# Reshaping a minibinder's interface with Fusobacterium YoeB

The starting design is a 93-residue helical minibinder that lays its first two helices against YoeB, a putative mRNA interferase from Fusobacterium.

Target sequence: MIIKTDEFIWHEKALNEYTDWLVKKKNKQIFKRINELLNDLKINGVLKGIGKPEQLKYCRKPTFSRRIDEEHRLVYDIKDNHIRILSCEGHYNDKNFDEY

Starting binder: DPDDEGLSPEEIERKDKEFARQGLIYALNEYAKLLDDEDDEAVQEKIFRNMVKNLTKAARELGFSKKKVKRLNDAFKKLLAKLFPKFKDLLNQ

Predicted complex (target, then binder):
């Protein structure tokens, strides 16, 4: 299976979170960090690159995380041979990505 | 911010607004893909309403004048009505 990295699939919640980060002036660096992680995902794939990428233990589907900062994570999986962005706000501990 | 090195305050503000504008355009295209992929009309309507709310909020929060926010919002609604004729009536609510 070949993962296409030229475009992402966005879960609606993640796109809502991304758009919200876009406009928060005091969080300009968080939005820039998210874009750095997204660009690195395109180059290096799911488990290589910046942000200490890791596979999450408690997901039935292969699901991955990278660090935005101490509080926030970029969470993603694979759908239709593309990287799908599941979340870019908060930590993954209180979310059930198997139901996404 | 290293990307701001050597720039005046005016140049930084212009750069930040252009970056935000590009981000809004990107988000709009991604919302359009979500709407195209969704078959359930109730879910489509929810996605569309969230898109309009978030992108309208984004224009306000970027610190544009009230007049510029209104112009951008009006232009945005016209674009959305063109791209998504099905939801045209929702744009007037």
């Amino acid at each position: 299976m070949i993962i296409k990295t030229d475009e992402f699939i966005w879960h609606e919640k993640a796109l809502n979170e991304y758009t919200d980060w876009l406009v928060k002036k005091k969080n300009k660096q968080i939005f820039k960090r998210i874009n750095e992680l997204l660009n690195d995902l395109k180059i290096n794939g799911v488990l290589k690159g910046i942000g200490k990428p890791e596979q999450l233990k408690y997901c039935r589907k292969p699901t991955f995380s990278r660090r935005i900062d101490e509080e926030h994570r970029l969470v993603y999986d694979i759908k239709d041979n593309h990287i799908r962005i599941l979340s870019c706000e908060g930590h993954y501990n209180d979310k059930n990505f198997d139901e996404y | 911010d290293p990307d701001d090195e050597g720039l005046s305050p005016e140049e930084i503000e212009r750069k930040d607004k252009e970056f935000a504008r590009q981000g809004l355009i990107y988000a709009l295209n991604e919302y359009a893909k979500l709407l195209d992929d969704e078959d359930d009309e109730a879910v489509q309507e929810k996605i569309f309403r969230n898109m309009v709310k978030n992108l309208t909020k984004a224009a306000r929060e970027l610190g544009f004048s009230k007049k510029k926010v209104k112009r951008l919002n009006d232009a945005f609604k016209k674009l959305l009505a063109k791209l998504f004729p099905k939801f045209k009536d929702l744009l007037n609510q």

Binder helix 1 supplies most of the interface. F19 rests on target F31 and K32, Y26 on target W10 and Y18, and E30 and Y31 on target L15. D16 and the acidic N-terminal loop form salt bridges in the region of target K28 and K32. Helix 2 runs alongside, past target E12, T19, D20 and V23.

All structures and binding outcomes here are computed, not measured. Each candidate is compared with the template, meaning the best design so far. Residues belong to the binder unless marked as the target's.

## Candidate 1: E30->W

In the presence of E30->W, predicted binding appears greatly diminished. E30 lies against target W10 and L15, whereas the tryptophan variant has no reliable placement. The large ring may not fit, even beside hydrophobic neighbors.

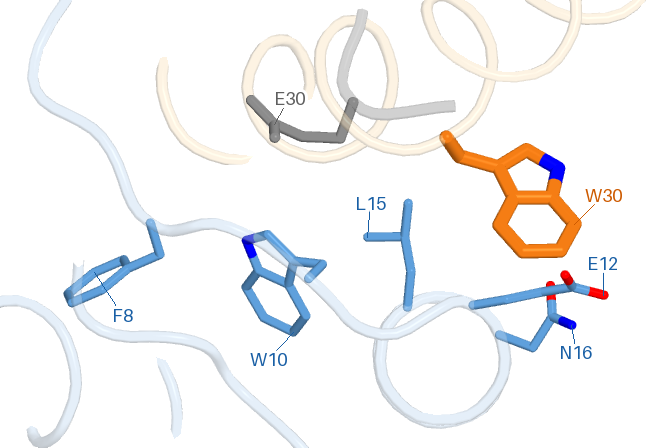
E30->W near target W10 and L15, with the old side chain gray, the new one orange and target residues blue. The close-ups each come from a single predicted structure, whose polar contacts are dashed; the description keeps to bonds found in a majority of the models.

## Candidate 2: N54->V and K86->Q

With N54->V and K86->Q, the binder is expected to bind more readily. Valine keeps asparagine's contact with target T19, and its methyl groups plausibly suit threonine's own. Position 86 makes no lasting contact either way, though the pairing prevents crediting valine alone. A20, L24 and A27 gain packing, while A58 leaves target V23 and K57 loses its salt bridge to target D20. Both replacements enter the template.

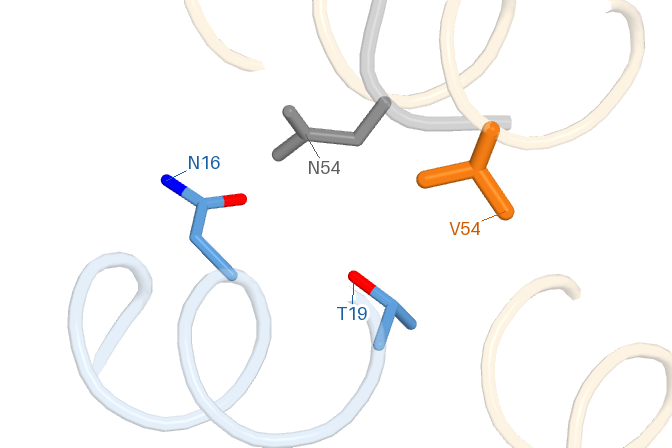
N54->V beside target N16 and T19.

## Candidate 3: D16->E and Y26->P

Our model suggests that D16->E with Y26->P severely hinders recognition. D16 pairs with target K28 and K32, while Y26 hydrogen-bonds to target W10 and leans on target Y18. No dependable pose remains. Proline removes the ring and probably disrupts helix 1, but the longer acid could contribute.

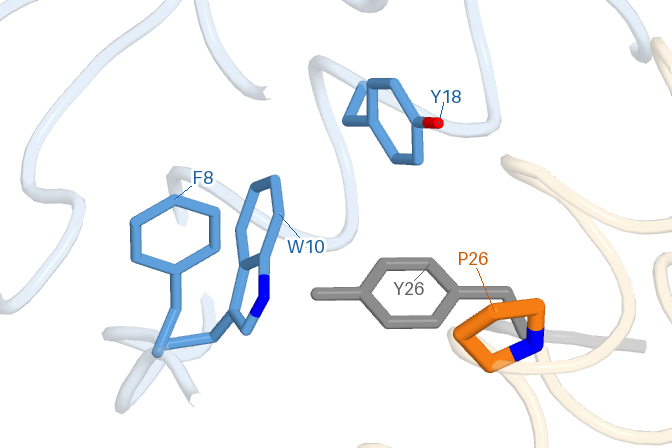
Y26->P beside target F8, W10 and Y18.

## Candidate 4: A27->G and E30->M

Here is the call for A27->G with E30->M: predicted binding is sharply down. In the template, A27 touches target Y18 and E30 touches target W10 and L15; the variant cannot be placed with confidence. Glycine may loosen the helix, or glutamate may matter in itself, as candidate 1 also hints.

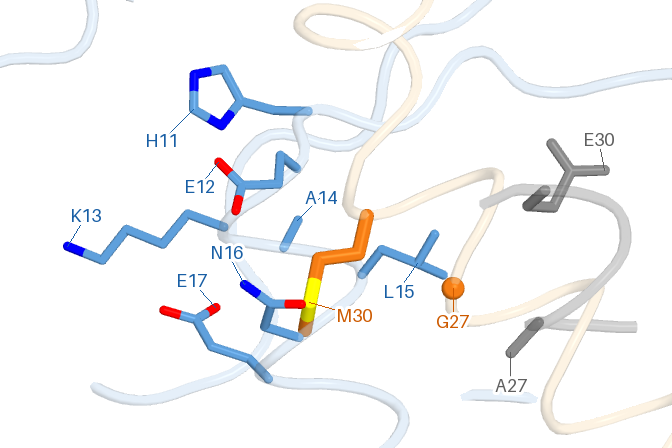
A27->G and E30->M laid onto the template's pose, near target E12, L15 and N16.

## Candidate 5: D1->F and G23->L

With D1->F and G23->L present, modeled binding appears much weaker. Position 1 loses its salt bridge to target K32. G23 only grazes target Y18 and F31, but L23 meets target I3 in a different pose. My inference is that glycine permits a close approach that leucine blocks, although neither replacement is tested alone.

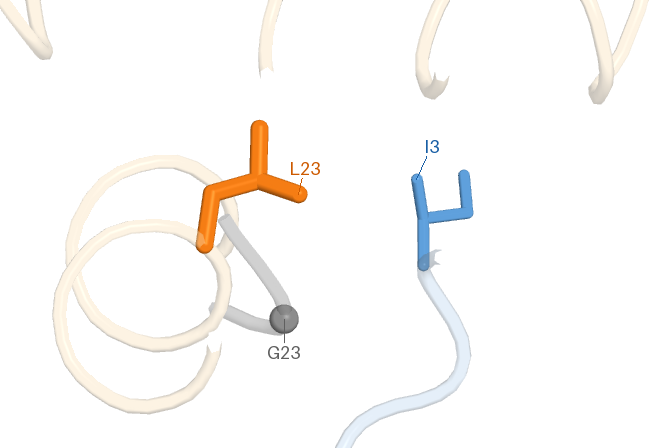
G23->L near target I3, with the old binder laid onto the new pose.

## Candidate 6: A59->S

Carrying A59->S, the binder is predicted to bind about as before. Neither side chain steadily engages the target, so the added hydroxyl seems to matter little. Y31 gains packing against target T19, and K46 loses its salt bridge to target E12. The template keeps A59.

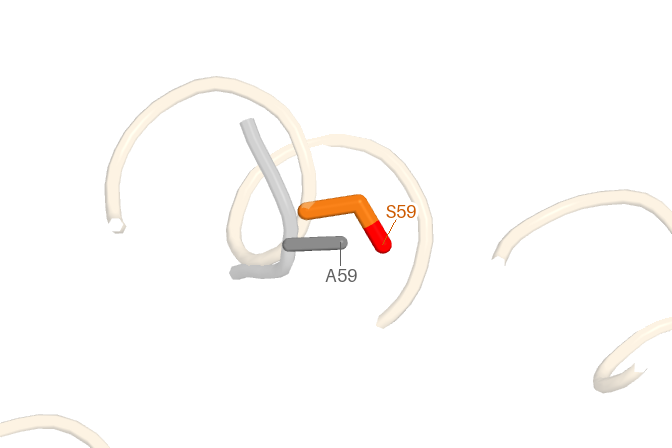
A59->S, with no target residue close enough to draw.

## Candidate 7: I47->V and K57->E

Our model suggests that I47->V with K57->E hardly affects recognition. Either residue at 47 just brushes target E12. Either charge at 57 rests against target V23, presumably through the side chain's carbon stem. Neither replacement is kept.

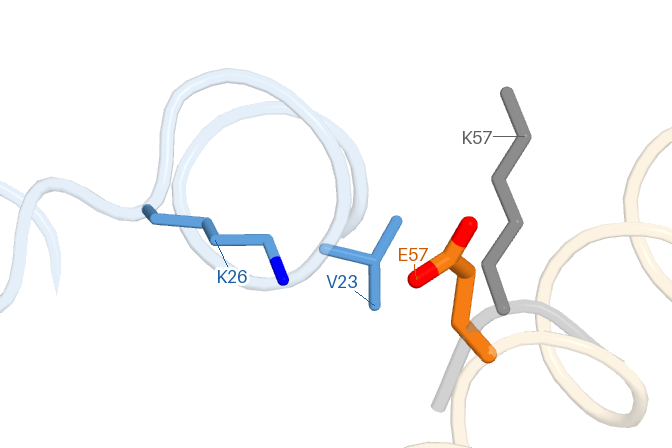
K57->E beside target V23 and K26.

## Candidate 8: Y31->L

For Y31->L, the prediction is that binding is far down. Tyrosine covers target L15 and hydrogen-bonds to target N16 and T19. Leucine offers neither ring nor hydroxyl, which likely explains why no convincing pose emerges.

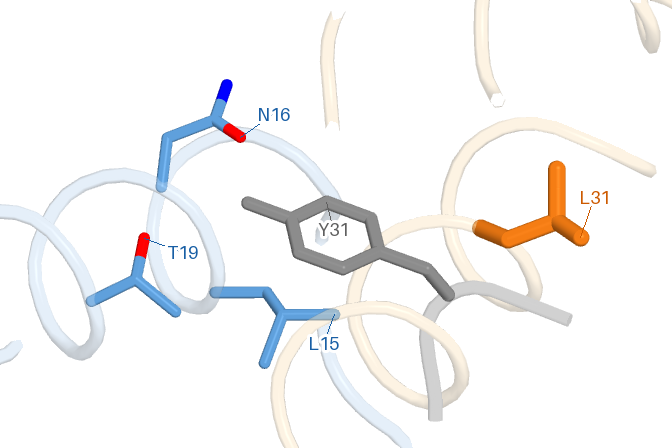
Y31->L laid onto the template's pose, beside target L15, N16 and T19.

## Candidate 9: E38->D and K78->I

In the presence of E38->D and K78->I, computed binding appears essentially unaffected. Position 38 is in a loop and 78 in helix 3, and neither holds the target before or after. The template is unchanged.

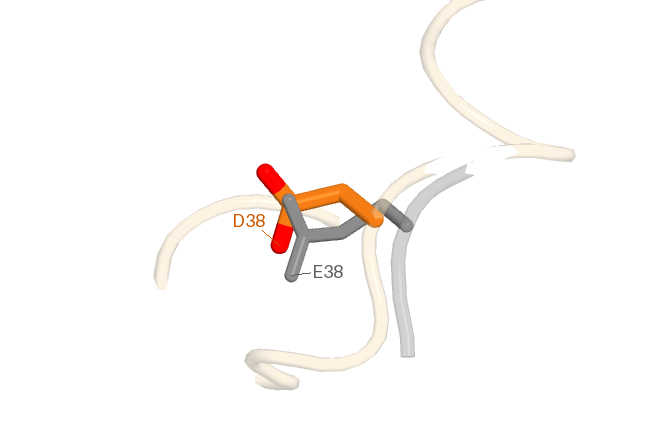
E38->D, with no target residue within drawing range.

## Candidate 10: D16->S and K46->T

Given D16->S and K46->T, the binder is expected to bind far less readily. D16 forms salt bridges with target K28 and K32, and K46 with target E12. Short, neutral side chains cannot reproduce these, and the pose becomes uncertain. Lost charge pairing is a likely cause, though either site could be responsible.

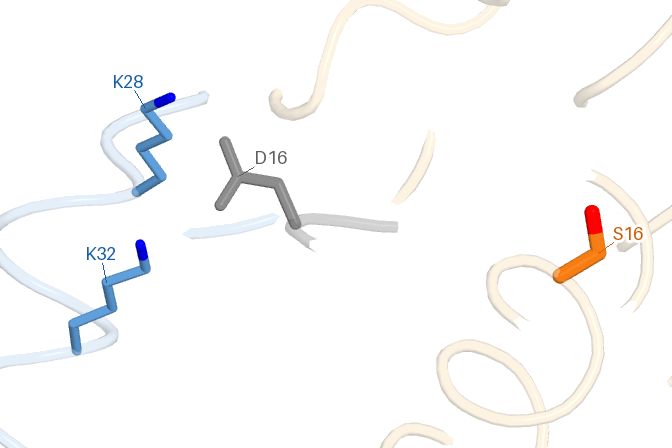
D16->S laid onto the template's pose, near target K28 and K32.

## Candidate 11: A27->V and E61->Q

Our model suggests that A27->V with E61->Q leaves recognition about the same. V27 retains target Y18 and also reaches target T19, while position 61 swaps a salt bridge to target K26 for contact with target V23. F19, A20 and L24 each lose some packing, perhaps offsetting any gain. Neither replacement carries forward.

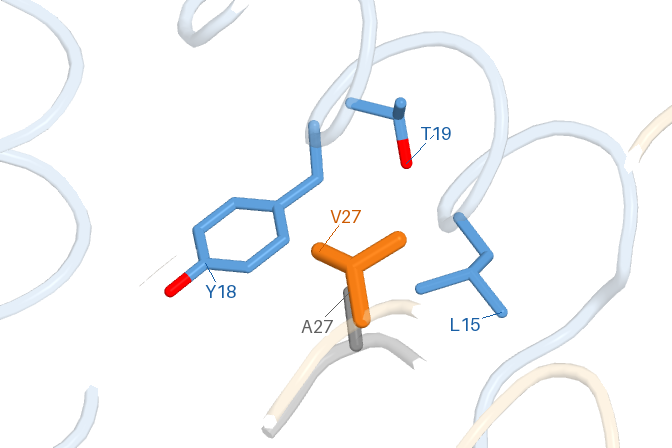
A27->V beside target L15, Y18 and T19.

## Candidate 12: E61->V

Here is the call for E61->V: predicted binding is up. The salt bridge to target K26 gives way to packing against target L22 and V23, a nonpolar patch that seems better served by a compact hydrophobic residue. Elsewhere, Y31 and L34 gain packing and K53 pairs with target D20, although L24 and N50 each lose a contact. This becomes the template.

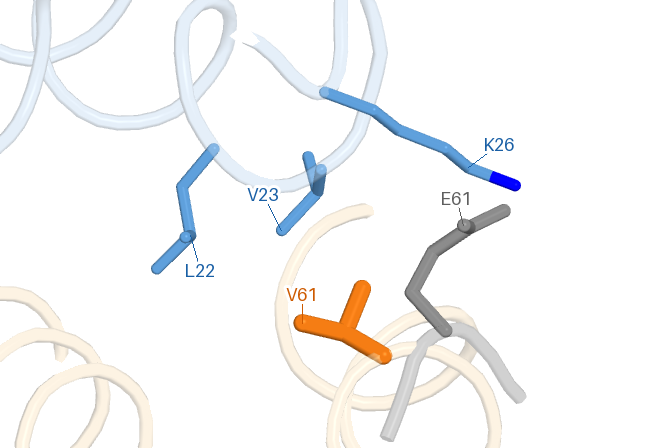
E61->V beside target L22, V23 and K26.

## Candidate 13: K17->E

With K17->E present, predicted binding appears greatly reduced. Neither residue steadily touches the target, yet the pose shifts. D1 and D16 lose salt bridges to target K32 and K28, respectively, and F19 leaves target F31. The charge reversal may disturb the binder's own structure; direct contacts do not explain it.

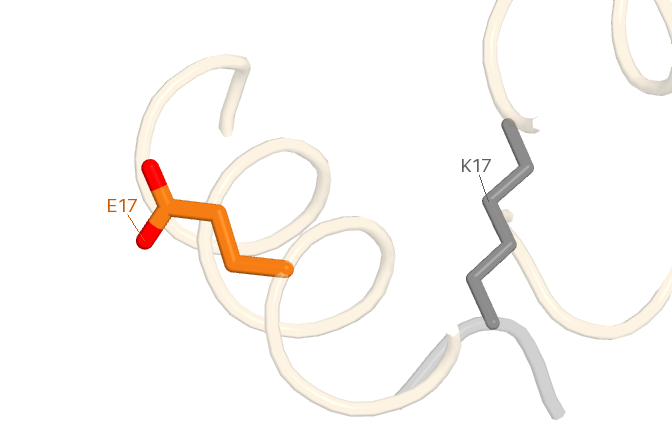
K17->E with the old binder laid onto the new pose and no target residue near enough to draw.

## Candidate 14: I47->M

With I47->M, the binder is expected to bind much less readily. Methionine turns a glancing contact with target E12 into fuller packing, but D16, F19 and Y26 lose interactions with target K28, F31 and Y18, respectively. The longer side chain may nudge helix 1 out of position.

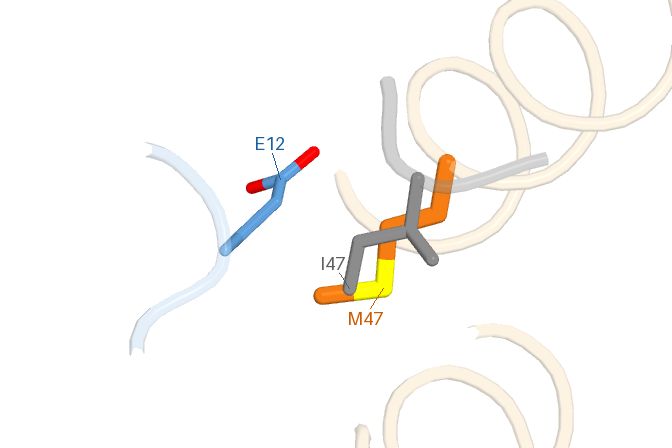
I47->M beside target E12.

## Candidate 15: K17->E and G63->K

Our model suggests that K17->E with G63->K hinders recognition. E17 now skims target K28, while loop position 63 stays uninvolved. D16 again loses its salt bridge to that lysine, a plausible cost that I47's added contact with target E12 does not appear to repay.

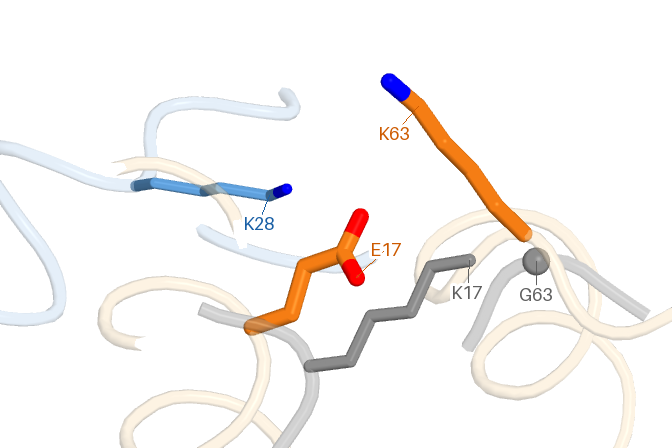
K17->E and G63->K, shown with target K28.

## Candidate 16: N50->Y

The call for N50->Y is that computed binding is down. Asparagine hydrogen-bonds to target N16. Tyrosine still touches that residue but bonds to target D20 instead. The original bond or the smaller size may be worth more than the extra reach.

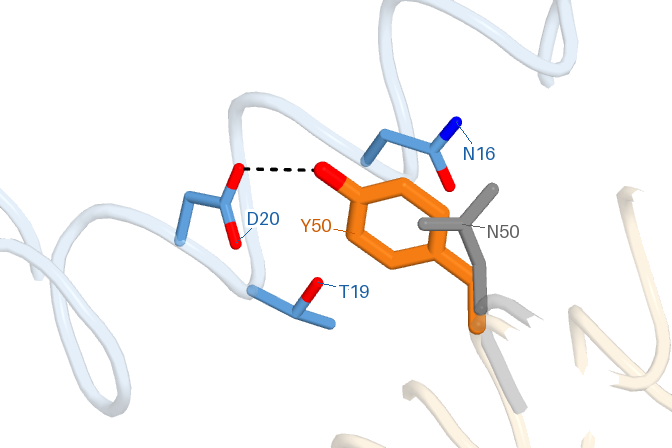
N50->Y beside target N16, T19 and D20.

## Candidate 17: K17->E and D36->E

In the presence of K17->E and D36->E, modeled binding appears diminished. Position 36 has no stable target contact in either form, and E17 only brushes target K28. D16's salt bridge to that lysine disappears in every candidate carrying E17, which points toward the shared replacement.

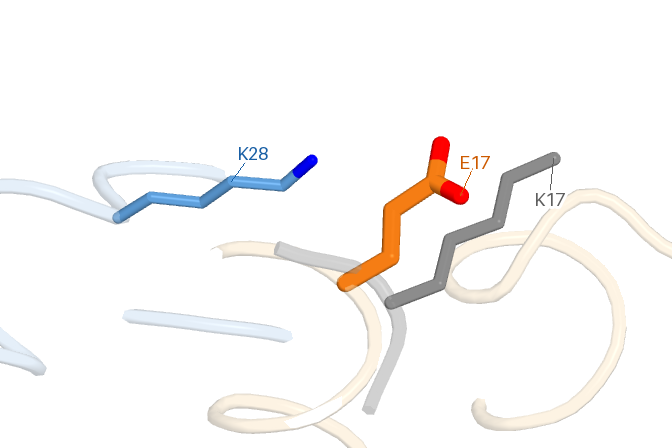
K17->E near target K28.

## Candidate 18: F19->E and F64->K

Bearing F19->E and F64->K, the binder is predicted to bind far less readily. F19 spans target F31, K32 and N35. Glutamate still meets the latter two but gives up the aromatic contact, and the pose shifts, costing Y26, Y31 and L34 some packing. Position 64 has no steady target contact, though lysine there could unsettle the binder's fold.

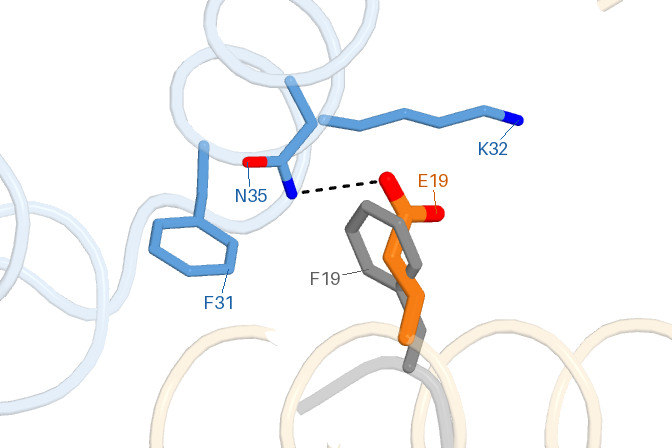
F19->E beside target F31, K32 and N35.

## Candidate 19: V54->Y

Our model suggests that V54->Y strongly hinders recognition. Tyrosine extends beyond target T19 to target L22 and V23, but L24 loses target L22, F19 loses target F31, and D16's salt bridge to target K28 breaks. The ring probably wins its contacts by crowding out helix 1.

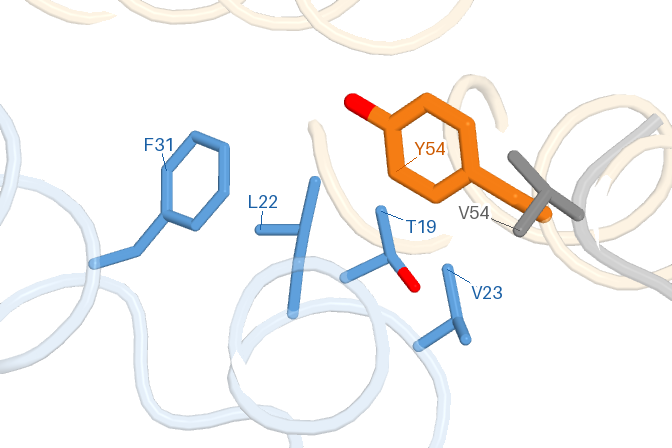
V54->Y with target T19, L22, V23 and F31.

## The resulting design and what YoeB wants

Candidate 12 is the best overall. It carries N54->V, E61->V and K86->Q, has a confidently modeled interface, and is predicted to bind far better than the start.

Final binder: DPDDEGLSPEEIERKDKEFARQGLIYALNEYAKLLDDEDDEAVQEKIFRNMVKVLTKAARVLGFSKKKVKRLNDAFKKLLAKLFPQFKDLLNQ

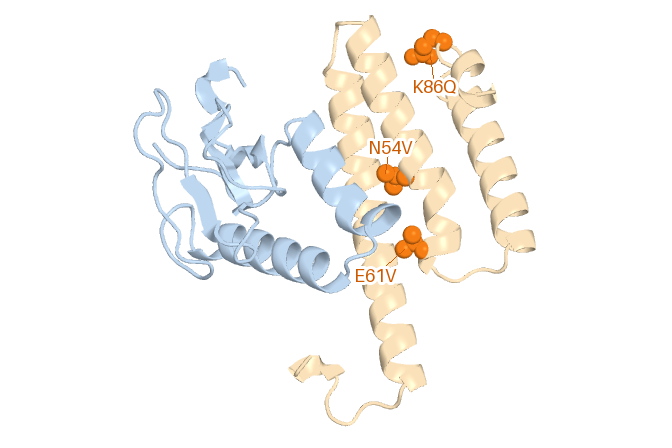
The final complex, with the target pale blue, the binder pale orange and side chains that differ from the start as orange spheres.

The predictions favor an aromatic face on helix 1: F19 against target F31, Y26 against target W10 and Y18, and Y31 covering target L15 while hydrogen-bonding to target N16 and T19. They also favor keeping E30 and, less certainly, G23. Complementary charges border this face, with D1 and D3 meeting target K32, D16 meeting target K28, and K33 meeting target E7.

On helix 2, the predictions favor compact hydrophobic residues at 54 and 61, facing target T19, L22 and V23, and a small hydrogen-bonding residue at 50 for target N16. They argue against larger side chains at 30, 50 and 54, methionine at 47, glutamate at 17, and probably new helix breakers in helix 1. In these models, an extra local contact is a poor trade when it costs helix 1 its hold on target K28 and F31.